# Design review: a three-helix minibinder against the thioesterase YigI

The target is YigI, a medium/long-chain acyl-CoA thioesterase from Pseudomonadota, an enzyme of the kind that splits fatty acyl groups from coenzyme A. The binder is an 87-residue minibinder. Structures and outcomes alike are computed, not measured: each change in binding reflects how a structure prediction model rated that variant's interface.

Target: MNDDIAARALVERVTSSPGYTSAVGTQVALVERGSVHLRLARRPDLLQFNGHFHGGVIAGLADHAAGAAVTTALPPGRIAVTVDLHVNYLSPASGEAIVAKARAVRMGASICVASVEVMTTADGQEQLAAIATATLRAVDLPPLQPG

Starting binder: MSKRELYRKLLDVALELAEEQGVSKEDVGLAYQLGAGRTPEEAYRYIKNALGDKAEAAIAILAEAARRMREEGVDVESLSFSALLRR

The predicted pose of the binder on its target:
């Protein structure tokens, strides 16, 4: 839908802006109203000593995806900021990439809630590595950096 | 028409115009996001800062969309940045 085009433009611009998400190489895979998938390809500097994706990297991707998913469901000119993020690490995250699949679960007047599944991908297959729940609040979209 | 519906209609018309005129839908979508909920002056600053040389084309598309809506009898003056969109 057309809302998805505007929402994707915003999510893409924020994700590619200079900072953490551009530095780690986060890519936007899907944007629909209330649903965002973000992908992060394997790199040595994203791994813990045993070769699995670092738990902080997984949490960062889940946090970003949750914020993006809620943002796509907010009125225009608003963006979500995370108040609370709870992550359960279910299995080691190995493979070519991790994909955080976030869905806005509730759009309340003060508080929004998102759920996230973080998948590893290997050989065209996905395995669940973590789940997360996020509580978020809407704020006015701040000025964006030039693209 | 509720305010939410008004903003959605603006975006729908603007994206059709963007396609017809070869203006980036991404640029128009960003301008829409940056303008919503702001005064005309803030909207312009935010859009210009984010889009640089592409800002005027994106704003022109939104303004044309608003003009079409007025011709159809839609009251666009409740858009927060409507003065920016009067041309």
């Amino acid at each position: 839908m057309n809302d998805d085009i505007a929402a994707r433009a915003l999510v893409e611009r924020v994700t590619s802006s200079p900072g953490y998400t551009s530095a780690v190489g986060t890519q936007v895979a899907l944007v629909e109203r209330g649903s965002v998938h973000l992908r992060l390809a394997r790199r040595p500097d994203l791994l813990q000593f045993n070769g699995h994706f670092h738990g902080g990297v997984i949490a960062g991707l889940a946090d970003h995806a949750a914020g993006a998913a809620v943002t796509t469901a907010l009125p225009p000119g608003r963006i979500a900021v995370t108040v609370d993020l709870h992550v359960n690490y279910l299995s080691p995250a190995s493979g070519e990439a991790i994909v955080a699949k976030a869905r806005a679960v509730r759009m309340g007047a003060s508080i929004c809630v998102a759920s996230v599944e973080v998948m590893t991908t290997a050989d065209g297959q996905e395995q669940l590595a973590a789940i997360a729940t996020a509580t978020l609040r809407a704020v006015d979209l701040p000025p964006l950096q030039p693209g | 028409m509720s305010k939410r519906e008004l903003y959605r209609k603006l975006l729908d018309v603007a994206l059709e115009l963007a396609e017809e005129q070869g203006v980036s839908k991404e640029d128009v979508g960003l301008a829409y996001q940056l303008g919503a909920g702001r005064t005309p002056e803030e909207a312009y600053r935010y859009i210009k800062n984010a889009l640089g040389d592409k800002a005027e084309a994106a704003i022109a598309i939104l303004a044309e969309a608003a003009r079409r809506m007025r011709e159809e009898g839609v009251d666009v003056e409740s858009l927060s940045f409507s003065a920016l969109l009067r041309r």

The site poses a mixed chemical problem. A helical stretch of the target, N2 to R13, offers small and greasy residues (I5, A6, A9, L10) beside charged ones (D3, R13). Around it lie loops rich in proline, at P75 and P76 and again from P142 to P146, plus a basic residue, R33. A binder must cover the greasy surface, satisfy the charges and grip loops that offer mostly backbone and flat proline rings.

In the starting model, helices 1 and 2 of the binder cover the target's helical stretch, while helix 3 and the loop before it reach the target's C-terminal loop. The starting design is the first template; each candidate below was built on the template of its moment.

## 1. L11E/N49Y

This candidate changed two helical positions. On helix 1, the binder's L11 packed against the target's A6. On helix 3, N49 used its side chain to hydrogen-bond the backbone of L144.

The predicted effect on target engagement was a large reduction relative to the template, which therefore stayed unchanged. The model gave no trustworthy placement for the variant, so its new contacts cannot be read. One plausible reason is that L11E put a negative charge where a greasy side chain had met an alanine, though N49Y may share the blame.

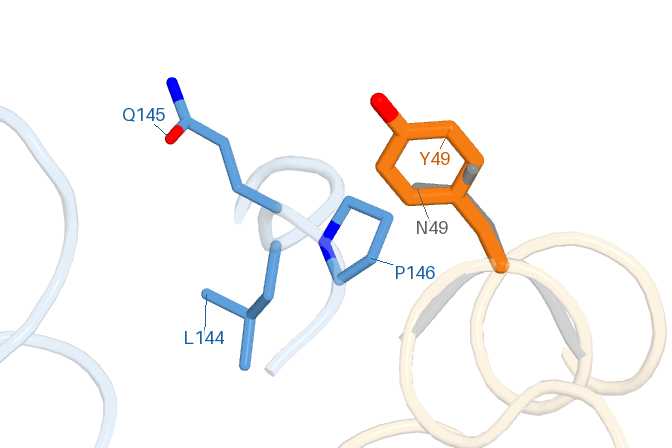
The N49Y change, with the variant laid onto the earlier pose: old side chain in gray, new one in orange, and target residues L144, Q145 and P146 in blue. Dashes in these pictures mark polar contacts in a single prediction; the text counts only contacts that most of the models share.

## 2. R8E

This single change was on helix 1. The binder's R8 formed a salt bridge with the target's D3 but also sat close to R33, another positive charge.

Following R8E, the complex with the target was predicted to be more stable, and the change was carried forward into the template. The electrostatics swapped over: E8 paired with R33 and now had D3 as its like-charged neighbor. Y46 also gained packing on P142. The likely inference is that an acidic partner for R33 was worth more than a basic partner for D3.

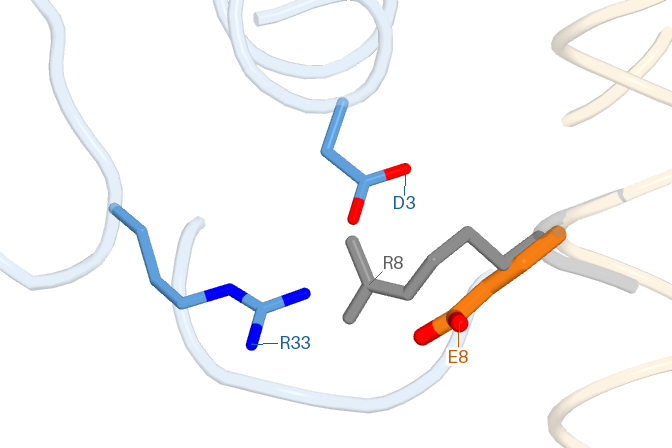
The R8E change beside target residues D3 and R33.

## 3. L30N/A36P

On helix 2, the binder's L30 packed on the target's L10 and R13. In the following loop, A36 packed on P76.

Per the model, this candidate probably lowered affinity for the target, and the template kept L30 and A36. N30 made a hydrogen bond to R13, and P36 still packed on P76. Elsewhere, R4 gained a hydrogen bond to the backbone of A73, while Q33 lost its side-chain bond to the backbone of G77 and R38 lost its packing on L141. A polar asparagine probably paid for its new bond with lost greasy contact at L10.

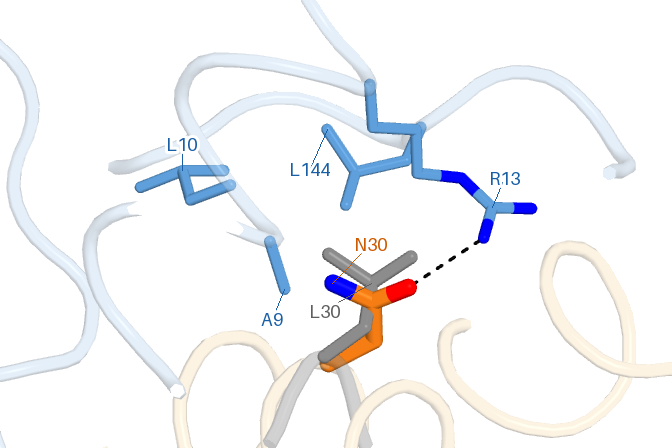
The L30N change near target residues A9, L10, R13 and L144.

## 4. R38Y/N49F

The binder's R38, in the loop between helices 2 and 3, hydrogen-bonded the backbone of L141 and packed on that residue. N49 again supplied its side-chain bond to the backbone of L144.

From what the model says, the pair likely diminished binding, and by a wide margin; the template was not updated. With no reliable pose, the fate of both contacts is unknown. A fair inference is that phenylalanine, lacking any polar side-chain group, could not replace the bond made by N49.

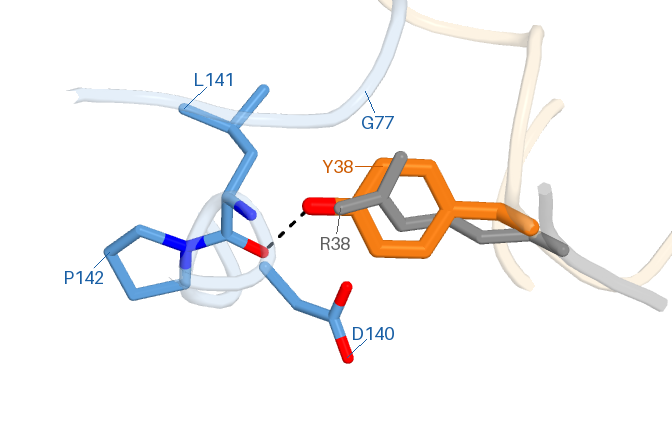
The R38Y change near target residues G77, D140, L141 and P142.

## 5. R4W/R38L

The binder's R4, near the start of helix 1, sat close to the like-charged R33 without a favorable contact to offset it. R38 held the backbone of L141 and packed on its side chain.

Predicted target engagement fell far below that of the template, so both arginines stayed. The variant's placement was too uncertain to interpret. Leucine can still offer greasy contact but cannot make a side-chain hydrogen bond, which may explain part of the loss; the share due to R4W is unknown.

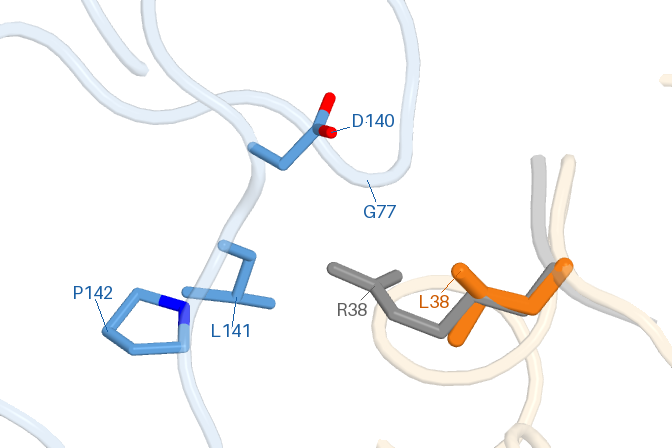
The R38L change, laid onto the earlier pose, near target residues G77, D140, L141 and P142.

## 6. L30F/Y32F

Both changes were on helix 2. The binder's L30 packed on the target's L10 and R13, and Y32 packed on P76.

Following this pair, the complex was predicted to be much less stable, and the template stood. The model could not place the variant with confidence. Phenylalanine is bulkier and more rigid than leucine, so a poor fit at position 30 is a reasonable suspicion, but the two changes were not separated.

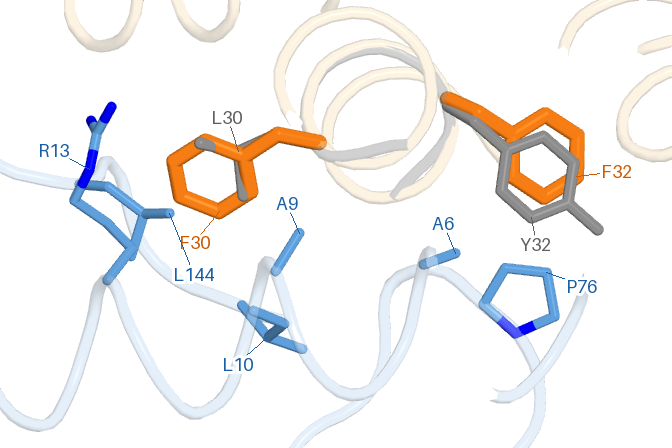
The L30F and Y32F changes, laid onto the earlier pose, near target residues A6, A9, L10, R13, P76 and L144.

## 7. E8H/L51F

The binder's E8, introduced earlier on helix 1, paired with R33 and sat near the like-charged D3. L51, on helix 3, made only slight contact with R13.

Per the model, this candidate probably lowered affinity for the target by a large amount, and E8 and L51 were retained. H8 hydrogen-bonded D3, but the salt bridge to R33 was gone. F51 made no lasting contact with the target. Q33 gained packing on A6, while L34 lost its packing on L141. Losing the negative charge opposite R33 is the likeliest contributor, though L51F could also matter.

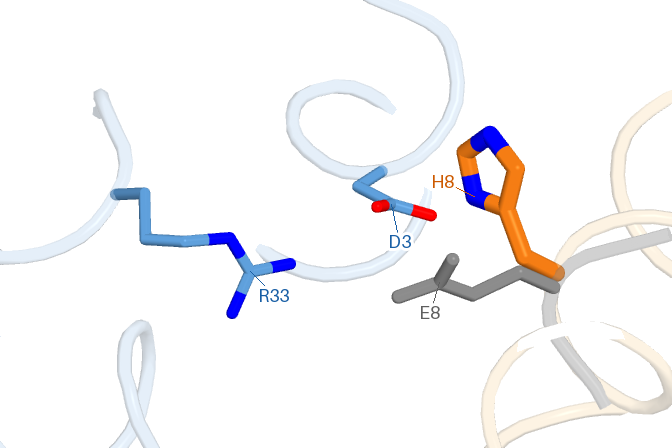
The E8H change beside target residues D3 and R33.

## 8. D12L/A36V

On helix 1, the binder's D12 hydrogen-bonded the target's N2. In the loop after helix 2, A36 packed on P76.

From what the model says, the pair likely diminished binding severely, leaving the template as it was. No dependable pose emerged. Leucine cannot hydrogen-bond N2 through its side chain, which may account for some of the loss; the part played by the larger valine at position 36 cannot be told.

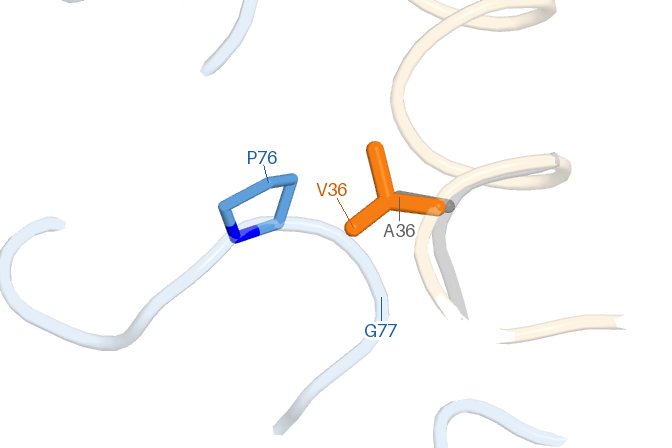
The A36V change, laid onto the earlier pose, near target residues P76 and G77.

## 9. E26V/L30F

Both positions lie on helix 2. The binder's E26 packed on the target's A9, and L30 covered L10 and R13.

Predicted target engagement was far weaker than the template's, so neither change was kept. The model again failed to commit to a placement. As in the earlier test of L30F, the bulk of an aromatic ring is a plausible problem, but here too it came with a partner.

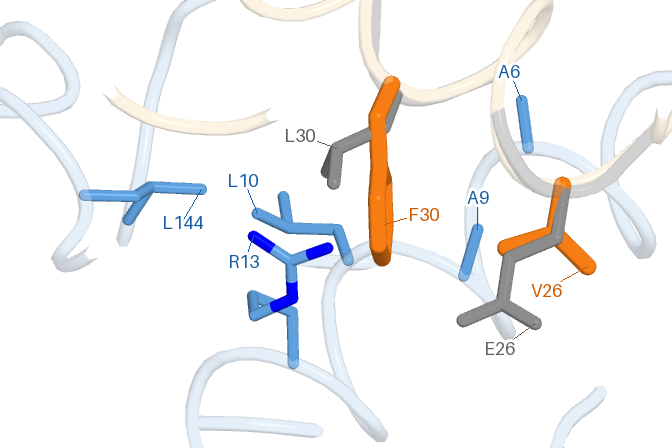
The L30F and E26V changes, laid onto the earlier pose, near target residues A6, A9, L10, R13 and L144.

## 10. L15D/A50L

The binder's L15, on helix 1, packed on N2 and I5 of the target. On helix 3, the backbone of A50 hydrogen-bonded R13 and the backbone of G147.

Following these changes, the complex was predicted to be less stable, and the template was left alone. The binder took up a different pose, in which D15 had no lasting target contact and L50 packed on R106 and V113. A charged aspartate is a poor match for greasy I5, which may have helped loosen the original arrangement.

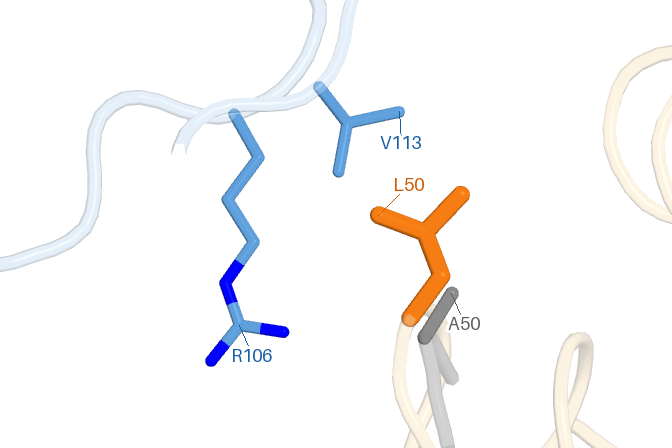
The A50L change near target residues R106 and V113, with the old binder laid onto the new pose.

## 11. G29R

This candidate made one change, on helix 2, where the binder's G29 lay close to the target's A6 with very little contact.

Per the model, G29R probably lowered affinity for the target, with a large predicted loss, and glycine stayed in the template. The variant had no pose worth reading. The likely reason is size: glycine has no side chain, and arginine brings a long, charged one to a closely approached surface.

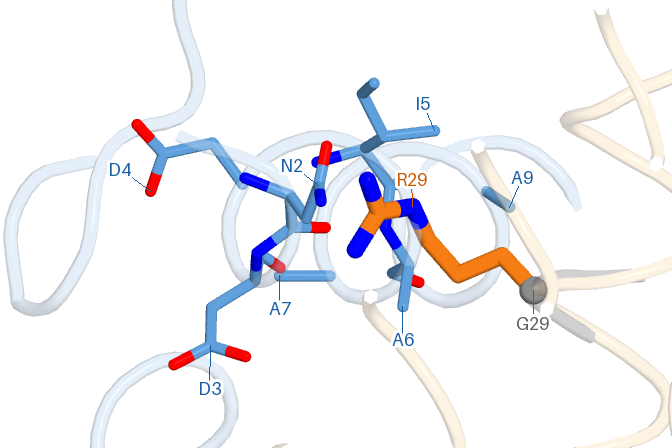
The G29R change, laid onto the earlier pose, near target residues N2 through A7 and A9.

## 12. L34V/K48R

The binder's L34, at the end of helix 2, packed on the target's L141 and L144. K48, on helix 3, had no lasting contact with the target.

From what the model says, the pair likely enhanced binding, and both changes were carried forward. V34 kept both contacts, and R48 remained out of reach. Q33 gained packing on A6 but lost its packing on P76 and its side-chain bond to the backbone of G77; R38 lost its packing on L141. This exchange does not explain the gain, and the two changes were not tested apart.

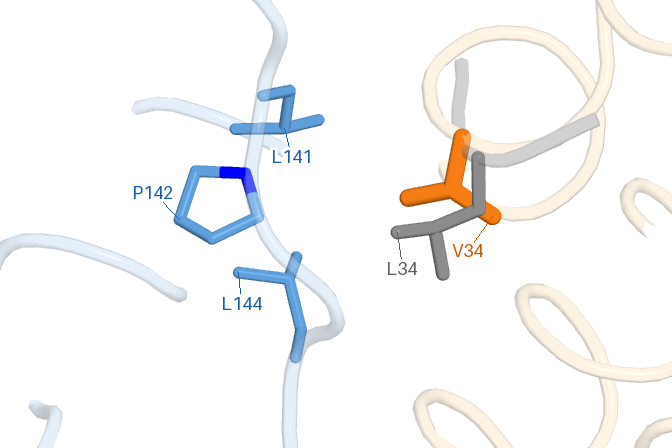
The L34V change near target residues L141, P142 and L144.

## 13. E26Q

This was a single change on helix 2. In the current template, the binder's E26 only grazed the target's A9.

Predicted target engagement was comparable to the template's, so E26 was kept. Q26 made the same slight contact. The two side chains are similar in size, and the result suggests that the negative charge contributed little here.

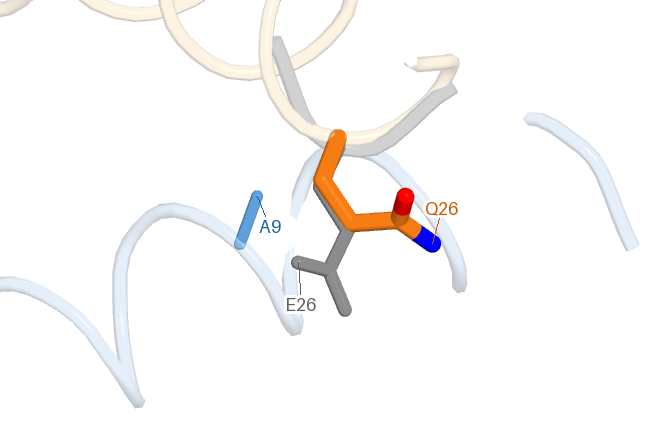
The E26Q change beside target residue A9.

## 14. V74L/S80V

Both residues sit in the binder's C-terminal loop region, and neither V74 nor S80 had a lasting contact with the target.

Following V74L/S80V, the complex was predicted to be more stable, and both changes joined the template. The new side chains did not touch the target either. Elsewhere, R4 gained a hydrogen bond to the backbone of A73 and packing on P75, and Y7 packed on P76, while V34 lost its contact with L141. Any benefit must be indirect, and the contacts do not show how it arose.

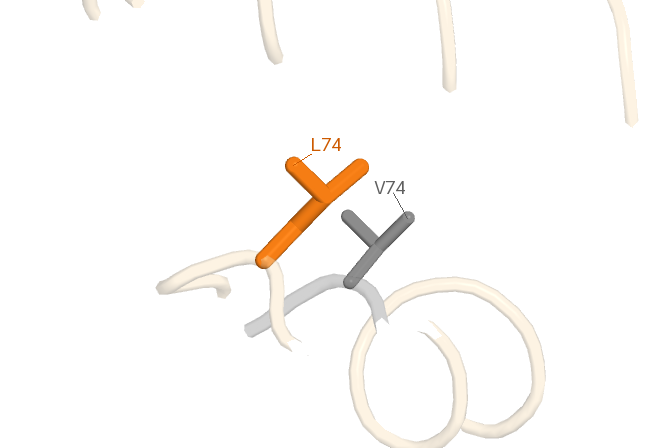
The V74L change, which lies too far from the target for any target residue to be drawn.

## 15. K25E/Y32F

Both positions are on helix 2. The binder's K25 packed on the target's I5, and Y32 packed on P76.

Per the model, this candidate probably lowered affinity for the target, and the template kept K25 and Y32. Yet E25 still packed on I5, and F32 still packed on P76. The contacts therefore do not explain the loss, which could come from the reversed charge, the missing tyrosine hydroxyl or both.

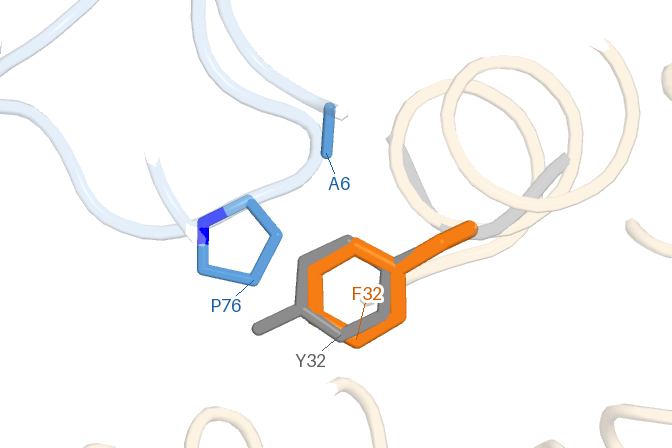
The Y32F change near target residues A6 and P76.

## 16. L11A/L30M

On helix 1, the binder's L11 packed on the target's D3 and A6. On helix 2, L30 packed on A9, L10 and R13.

From what the model says, the pair likely diminished binding by a wide margin, and both leucines stayed. No credible placement was available for the variant. Alanine's smaller greasy surface at position 11 is one likely cause, but L30M cannot be ruled out as another.

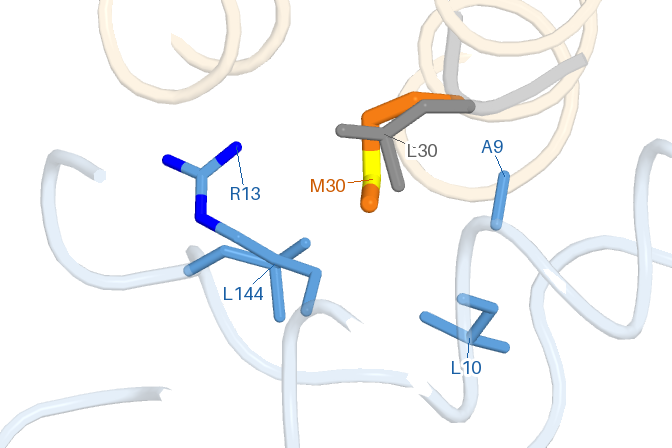
The L30M change, laid onto the earlier pose, near target residues A9, L10, R13 and L144.

## The resulting design

The best design overall was the template left after these candidates: the starting binder with R8E/L34V/K48R/V74L/S80V. It was predicted to bind far better than the start, with a confidently modelled interface.

Final binder: MSKRELYEKLLDVALELAEEQGVSKEDVGLAYQVGAGRTPEEAYRYIRNALGDKAEAAIAILAEAARRMREEGLDVESLVFSALLRR

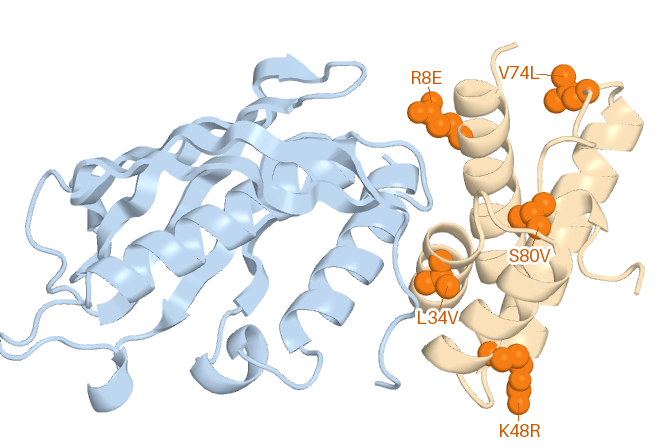
The whole final complex, with the target in pale blue, the binder in pale orange and the side chains that differ from the start shown as orange spheres.

## What this target wants from a binder

The predictions favor a greasy core on helices 1 and 2. L11, L15 and L30 cover the target's helical stretch from N2 to R13, and every replacement tried at these positions came out worse. All were paired with other changes, so the case for each leucine is strong but not isolated. G29 has clearer support: arginine alone was predicted to be very harmful, so a bulky, charged side chain is best avoided there.

At position 8, the predictions favor a negative charge facing R33. R8E stood alone, making this the cleanest gain. D12 appears useful for its hydrogen bond to N2, though its only replacement was tested alongside another change.

The proline-rich loops call for Y7, Y32 and A36 against P76, and Y46 against P143. Replacing Y32 or A36 was never favorable, but always came with a second change. R38 suits the backbone of L141, and neither tyrosine nor leucine was a successful substitute in the pairs tried. Aromatic residues at N49 are also best avoided, although its bond to L144 is absent from the final model. Valine at position 34 is compatible with the L144 contact.

Finally, E26 tolerates glutamine, and residues away from the interface still deserve attention: V74L/S80V was predicted to help without touching the target.